The target was a Paenibacillus protein of the DNA-directed RNA polymerase specialized sigma24 family.

Target sequence: MNGVADRTIELLRPVEVLCYQVAYYLLGNAADAAAASEEALLAMYRKPCLKSLTEEELHRLAKDTAIRCSLSRAKAIKIEQDQSSLQRL

Starting minibinder sequence: MSREALEILISVVEKNSENGELYKEVLEVLYEKGASKQRAVGIILLVAEDLSEEAYEELEAFANQ

In silico complex, binder last:
Amino acid sequence: MNGVADRTIELLRPVEVLCYQVAYYLLGNAADAAAASEEALLAMYRKPCLKSLTEEELHRLAKDTAIRCSLSRAKAIKIEQDQSSLQRL
Amino acid sequence: MSREALEILISVVEKNSENGELYKEVLEVLYEKGASKQRAVGIILLVAEDLSEEAYEELEAFANQ
Repeated sequence: MNGVADRTIELLRPVEVLCYQVAYYLLGNAADAAAASEEALLAMYRKPCLKSLTEEELHRLAKDTAIRCSLSRAKAIKIEQDQSSLQRL
Repeated sequence: MSREALEILISVVEKNSENGELYKEVLEVLYEKGASKQRAVGIILLVAEDLSEEAYEELEAFANQ
């Protein structure tokens, strides 16, 4: 069982830093970037066709996934900030 | 960055990338957060692998204005 999971984890290893870099540029801090990049790597891990991708396709998928997770997180943070501001009023 | 800078960057990514709609969303988030155009260009150059050399040079020149 670990052999199958290890193969997919090894495929994602080269793009871990890339996902983090993208998330950090979008979110501007380490905690949010770590959370978003972890979400991106998990989303990629769950994809059924990951092993059939070329190295270039994997890098492109990683960038796209990290962007989408970062955008989703940025929208959620905005909602929290708006609620906090309303509480102060 | 200014709204004019945002519109320039969106136009560049939509015309020069197959993934331009996604990069437009990125730029809109960065604009709302008050990011500089240099930061916005830096992200585009990091993630967009399908830009021509001319598009890359245009973005770098724009960031350095």

All structures and binding effects described here were computed by a predictive model, not measured in a laboratory.

Val26Ala + Val47Leu was predicted to improve binding over the starting design and became the baseline. In binder helix 2, Ala26 kept its contact with target Leu71 but lost target Leu26. In helix 3, Leu47 reached that leucine while retaining target Val22 and Ile67. The longer side chain may have filled space vacated by the shorter one, although neither substitution could be credited alone.

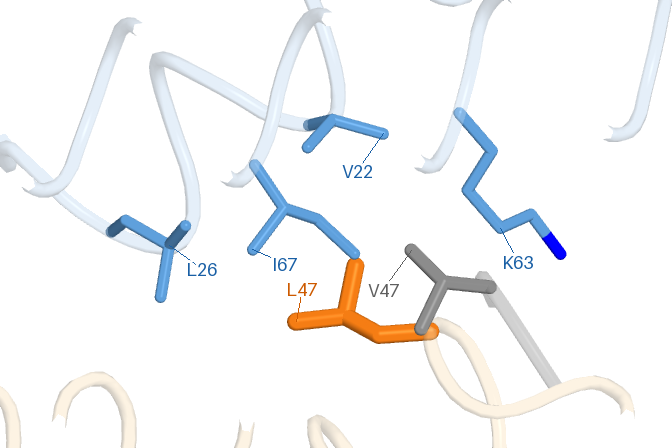
Val47Leu beside target Val22, Leu26, Lys63 and Ile67, with the old side chain gray, the new one orange and target residues blue. These views use one predicted model apiece and draw its polar contacts as dashes; a bond that most other predictions lack is treated as absent in the text.

Lys33Thr, in helix 2, underperformed the baseline in silico. The lysine had rested against target Leu27 and hydrogen-bonded to its backbone, whereas threonine, probably too short to reach, made no lasting contact. A hydrogen bond gained between binder Arg39 and the backbone of target Tyr25 did not compensate.

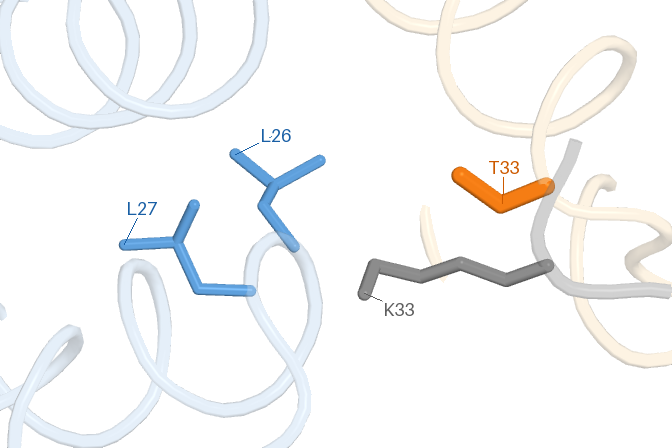
Lys33Thr beside target Leu26 and Leu27.

With Leu22Ile + Leu47Tyr, predicted binding was much weaker. Binder Leu22, in helix 2, had lain against target Ile67 and Arg68, and binder Leu47 against target Val22, Leu26 and Ile67. The variant could not be placed reliably, so its contacts were unknown. Crowding by the bulky tyrosine was one possible cause.

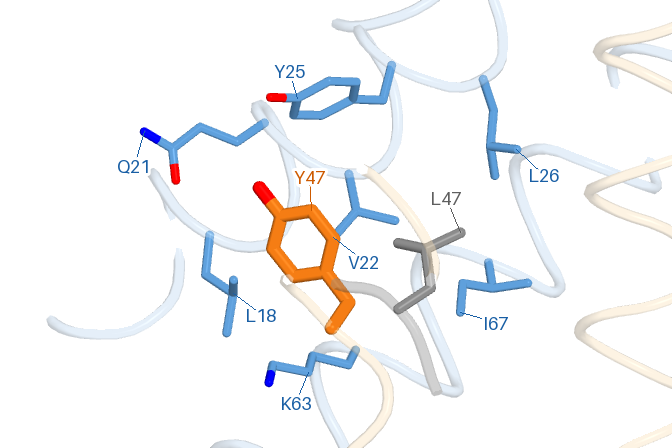
Leu47Tyr among target residues including Val22, Tyr25, Leu26 and Ile67.

The loop substitution Asn19Lys was predicted to be advantageous and was carried forward. Asparagine had only grazed target Asp64, while lysine formed a salt bridge with it. A longer side chain ending in a positive charge presumably suited this acidic site better than a short, neutral amide.

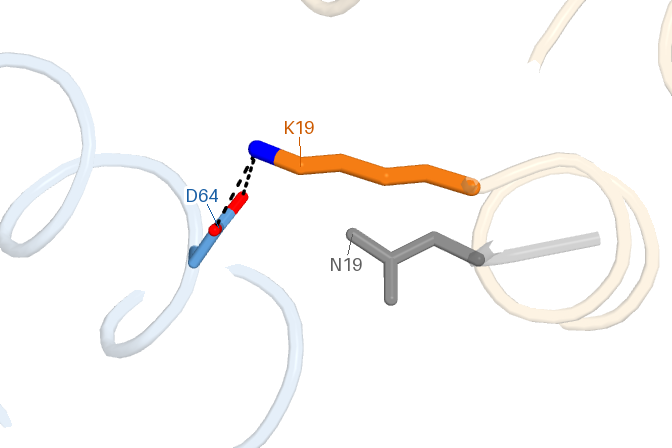
Asn19Lys beside target Asp64.

Val29Tyr + Leu30Ala, both in helix 2, had a strongly negative predicted effect. Binder Tyr29 kept valine's contact with target Ala74 but exchanged target Leu71 for Leu26 and Leu27. Binder Ala30 lost the leucine's packing against target Leu26, and binder Lys33 let go of target Leu27. Either the added ring or the shortened neighbor could have been responsible.

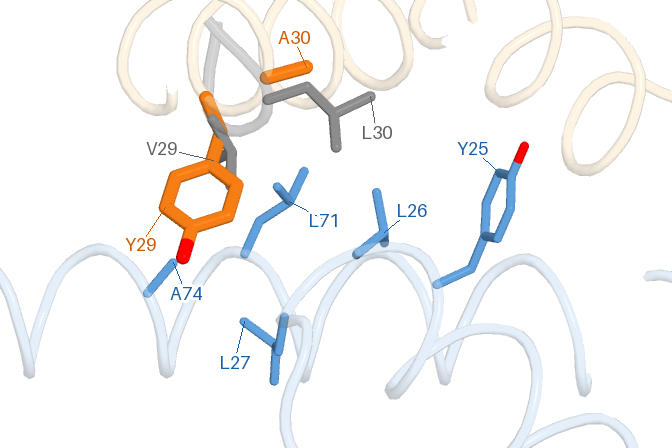
Val29Tyr + Leu30Ala with target Tyr25, Leu26, Leu27, Leu71 and Ala74.

Leu30Thr alone was predicted to impair binding severely. Threonine scarcely reached target Leu26, against which the original leucine had packed, and binder Leu47 lost its contact with the same residue. This suggested that a short, polar side chain at position 30 left the hydrophobic patch poorly covered.

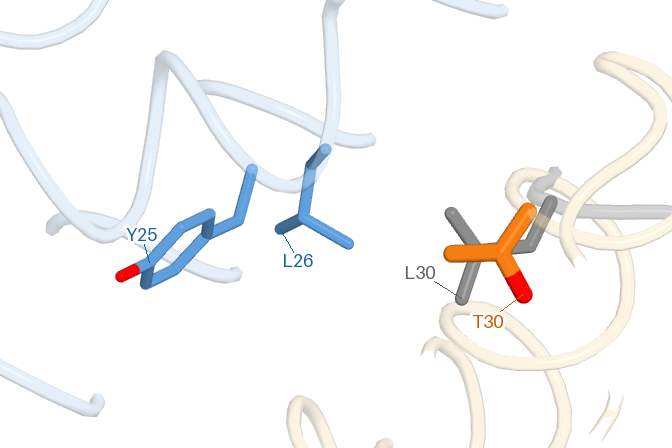
Leu30Thr beside target Tyr25 and Leu26.

The variant Tyr23Val + Leu47Gln greatly underperformed in silico, and no dependable model of its complex emerged. Binder Tyr23, in helix 2, had merely brushed target Ile67, whereas binder Leu47 had sat among target Val22, Leu26 and Ile67. Burying a polar amide there was a plausible cost, though the two substitutions were not separated.

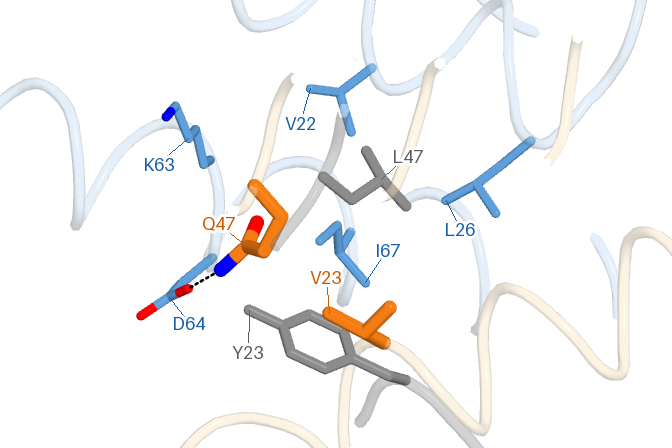
Tyr23Val + Leu47Gln with target Val22, Leu26, Lys63, Asp64 and Ile67.

Leu47Met was predicted to be highly damaging. Methionine met target Val22, Leu26 and Ile67 just as leucine had, so the contacts did not explain the result. The site may have favored leucine's branched shape over a more flexible chain of similar size and hydrophobicity.

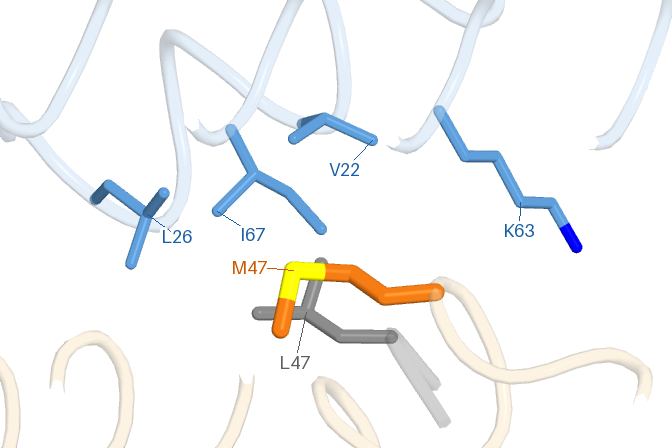
Leu47Met among target Val22, Leu26, Lys63 and Ile67.

Ala26Val + Val29Tyr left predicted binding about the same, and the baseline was retained. Binder Val26, like alanine, made only glancing contacts. Binder Tyr29 preserved packing with target Leu71 and Ala74 and added both packing and a backbone hydrogen bond at target Leu26. These gains may have been offset as binder Leu30 and Lys33 lost target Leu26 and Leu27, respectively. Tolerance of Tyr29 here pointed to Leu30Ala as the likelier liability in the earlier pair.

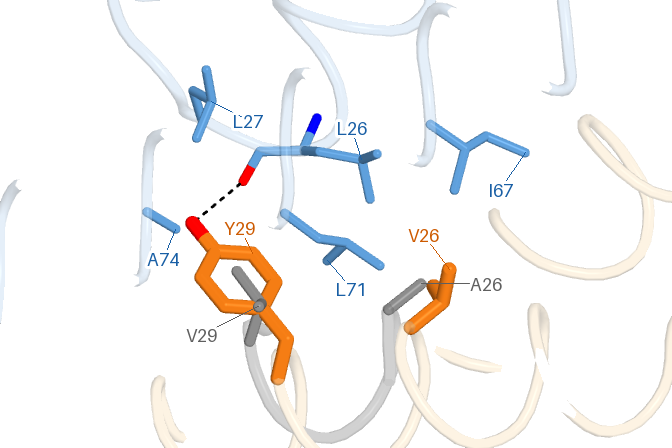
Ala26Val + Val29Tyr with target Leu26, Leu27, Ile67, Leu71 and Ala74.

Leu46Phe, in helix 3, outperformed the baseline in silico and was adopted. Phenylalanine retained the leucine's packing against target Tyr25 and the hydrogen bond from its own backbone to target Lys63, while also reaching target Val22. The larger ring probably covered this nonpolar surface more fully.

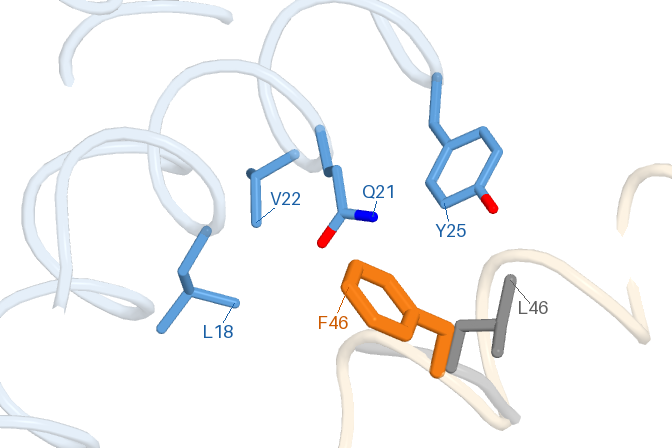
Leu46Phe among target Leu18, Gln21, Val22 and Tyr25.

For Glu49Asp + Tyr56Arg, the predicted effect was positive, and both substitutions entered the baseline. In a binder loop, Glu49 had hydrogen-bonded to target His59, leaned on target Arg60 and formed a salt bridge with target Lys63. Asp49 kept only the Arg60 contact and lay near the like charge of target Asp64. Binder position 56, in helix 4, made no persistent contact as either residue. The contacts thus offered no explanation, and the gain could not be assigned to one substitution.

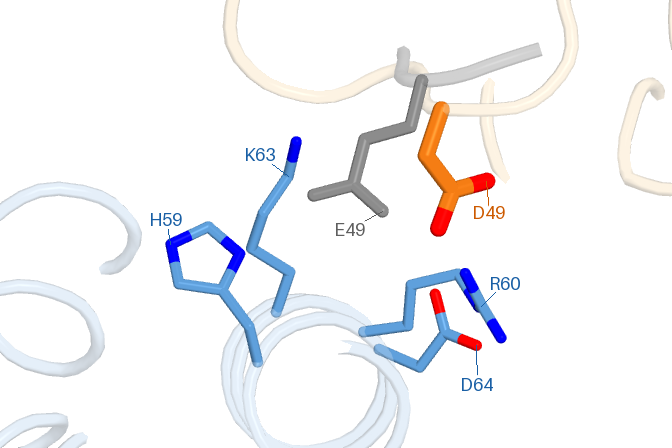
Glu49Asp beside target His59, Arg60, Lys63 and Asp64.

Ile43Leu + Asp49Glu gave far weaker predicted binding. In binder helix 3, Leu43 added target Leu26 to isoleucine's contact with target Tyr25, and binder Glu49 restored the salt bridge with target Lys63. Binder Glu25 and Arg39 also gained contacts. These apparent gains did not account for the outcome, a reminder that a busier interface need not be a better one.

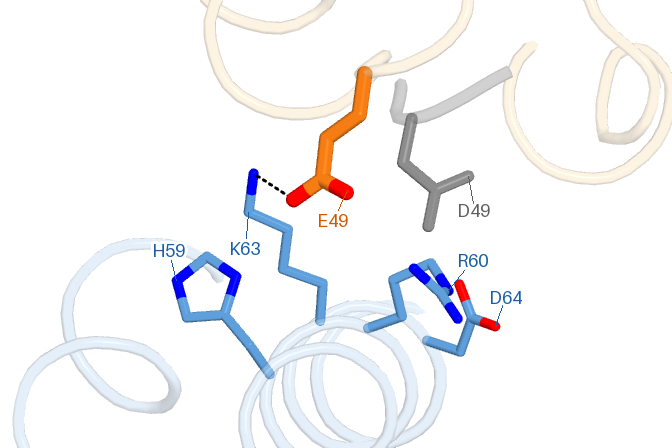
Asp49Glu beside target His59, Arg60, Lys63 and Asp64.

Leu47Trp + Asp49Gln was predicted to impair binding greatly. In the current baseline, binder Leu47 contacted target Val22 and Ile67, and its backbone hydrogen-bonded to target Lys63. Tryptophan added target Leu26 but lost that bond, while binder Gln49 only skimmed target Arg60 and Lys63. The large indole may have displaced the backbone, although the looser contact at position 49 could also have mattered.

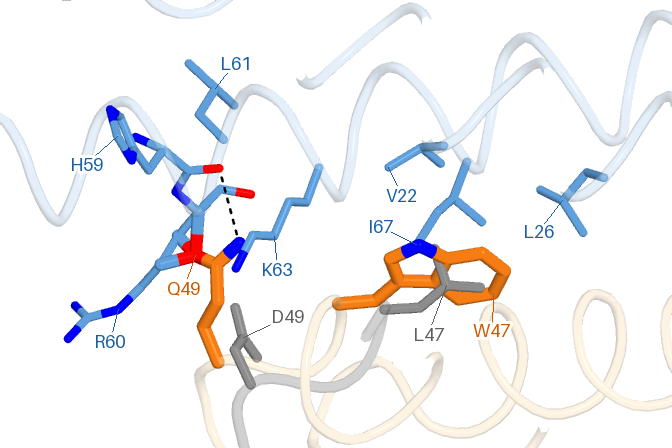
Leu47Trp + Asp49Gln with target residues including Val22, Leu26, Arg60, Lys63 and Ile67.

Ala26Tyr + Leu30Tyr underperformed by a wide margin in silico. Where alanine had made little contact, binder Tyr26 pressed against target Leu26, Ile67 and Leu71 and hydrogen-bonded to the target backbone. Binder Tyr30 traded packing against target Leu26 for a hydrogen bond to its backbone. The whole binder shifted, pulling its Leu22 off target Ile67 and Arg68 and its Val29 off target Leu71. The rings apparently fitted only at the expense of existing packing.

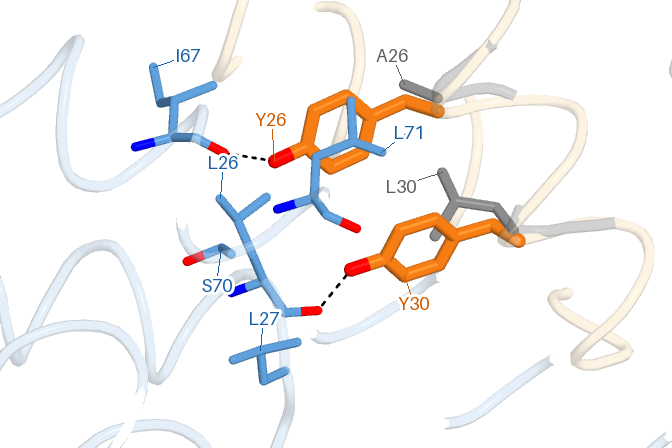
Ala26Tyr + Leu30Tyr with target Leu26, Leu27, Ile67, Ser70 and Leu71, the old binder superimposed on the new pose.

Asp49Tyr was predicted to be tolerated, with essentially no change, and was not carried forward. Tyrosine kept the contact with target Arg60 and replaced the like-charge approach to target Asp64 with packing and a hydrogen bond. However, binder Lys19 now lay near the positive charge of target Arg68, which may have cancelled any benefit.

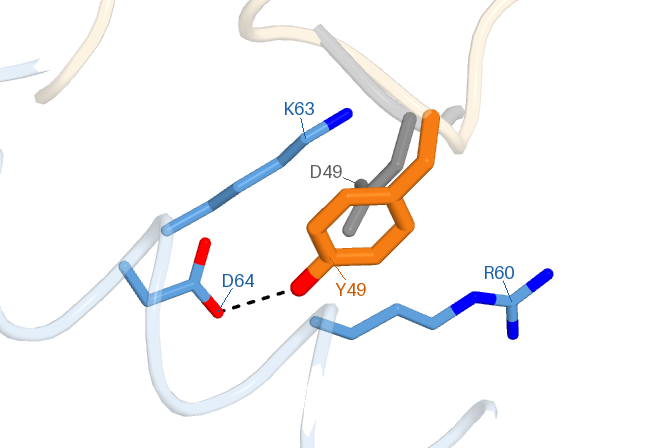
Asp49Tyr beside target Arg60, Lys63 and Asp64.

Leu30Arg weakened predicted binding. Arginine still lay against target Leu26 and added a hydrogen bond to its backbone, so no lost contact explained the decline. Its hydrocarbon stem may have partly stood in for leucine, with the charged tip less suited to the nonpolar surroundings.

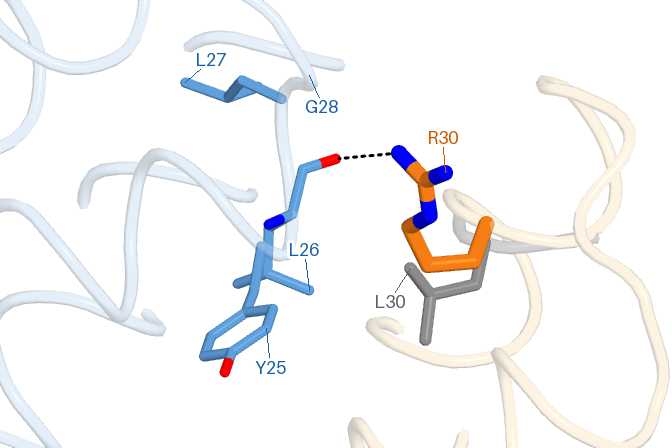
Leu30Arg beside target Tyr25, Leu26, Leu27 and Gly28.

The predicted effect of Leu22Glu + Ala26Val was sharply negative. Binder Glu22 retained target Ile67, lost target Arg68 and brought a negative charge close to target Asp64. Binder Val26 packed more closely than alanine against target Leu26 and Leu71, but binder Leu30 lost its hold on target Leu26. Since Val26 had been tolerated in another pairing, the glutamate was the likelier cause, perhaps through repulsion and poorer packing.

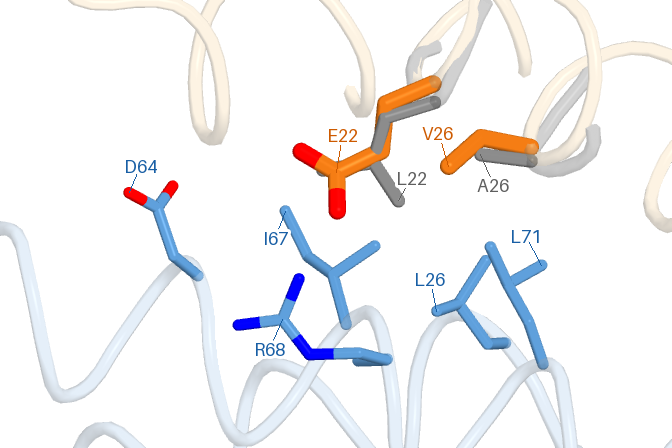
Leu22Glu + Ala26Val with target Leu26, Asp64, Ile67, Arg68 and Leu71.

Ile43Trp + Asp49Ser was predicted to be very damaging. Binder Trp43 extended beyond isoleucine's partner, target Tyr25, to target Leu26 and Ile67, while binder Ser49 exchanged packing against target Arg60 for faint contact with it and target Lys63. The indole may have crowded the hydrophobic patch, but the contacts did not establish which substitution was at fault.

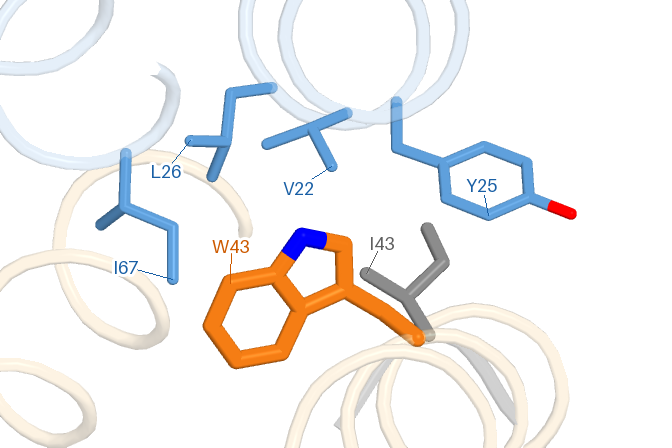
Ile43Trp among target Val22, Tyr25, Leu26 and Ile67.

With Leu30Glu, predicted binding was weaker. Unlike leucine, glutamate hardly touched target Leu26. Binder Val29 also lost target Ala74, and binder Lys33 left target Leu27 to hydrogen-bond with the backbone of target Leu26. A carboxylate seemed a poor replacement for nonpolar packing, even though binder Glu25 and Ala26 gained contact with target Leu71.

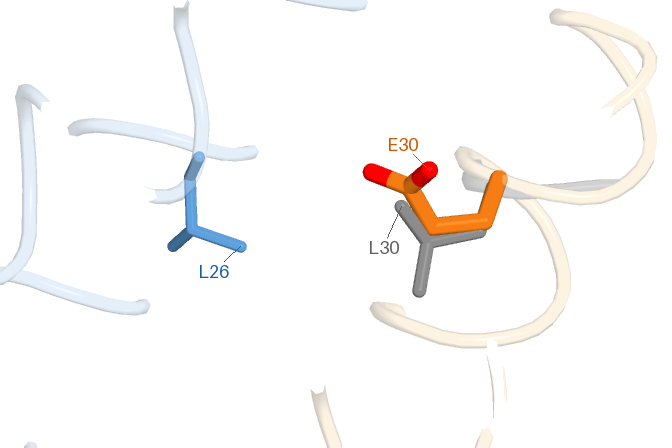
Leu30Glu beside target Leu26, the old binder superimposed on the new pose.

The best design overall carried Asn19Lys + Val26Ala + Leu46Phe + Val47Leu + Glu49Asp + Tyr56Arg. Its predicted binding was far stronger than that of the starting design, and its interface was modelled with confidence.

Final sequence: MSREALEILISVVEKNSEKGELYKEALEVLYEKGASKQRAVGIILFLADDLSEEAREELEAFANQ

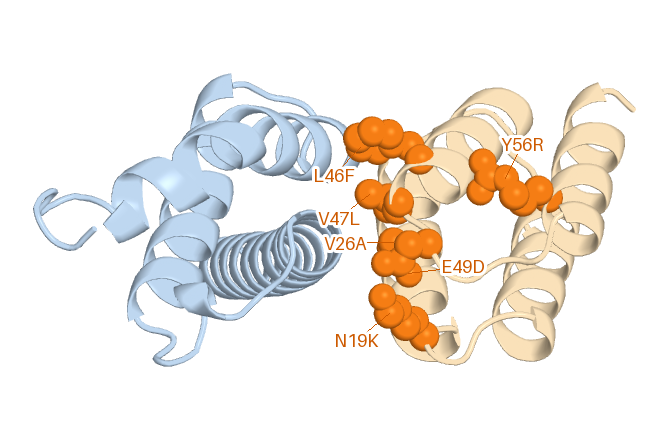
The final complex, with the target pale blue, the binder pale orange and side chains that differ from the start as orange spheres.

The predictions favored a binder that covered the target's hydrophobic surface with closely fitted nonpolar side chains. From helix 3, Leu47 met target Val22 and Ile67, Phe46 met target Leu18 and Tyr25, and Ile43 also met Tyr25. From helix 2, Leu22 met target Ile67 and Arg68, Val29 met target Leu71 and Ala74, and Leu30 met target Leu26. Around this core, the predictions favored lysine at binder position 19, paired with target Asp64, and at position 33, reaching the backbone of target Leu27. Binder Glu25 formed a salt bridge with target Lys75 but was never varied. Binder position 26 fared best with a small residue, and position 49 accepted aspartate or tyrosine against target Arg60.

The clearest changes to avoid in the binder, according to the predictions, were polar or charged replacements for Leu30, shortening Lys33 to threonine, and exchanging Leu47 even for methionine. Paired substitutions argued less directly against an acid at position 22, a large ring at 26 and replacements for Ile43. Extra bulk was predicted to help at position 46, where it extended existing packing, but added contacts alone were an unreliable guide to a better design.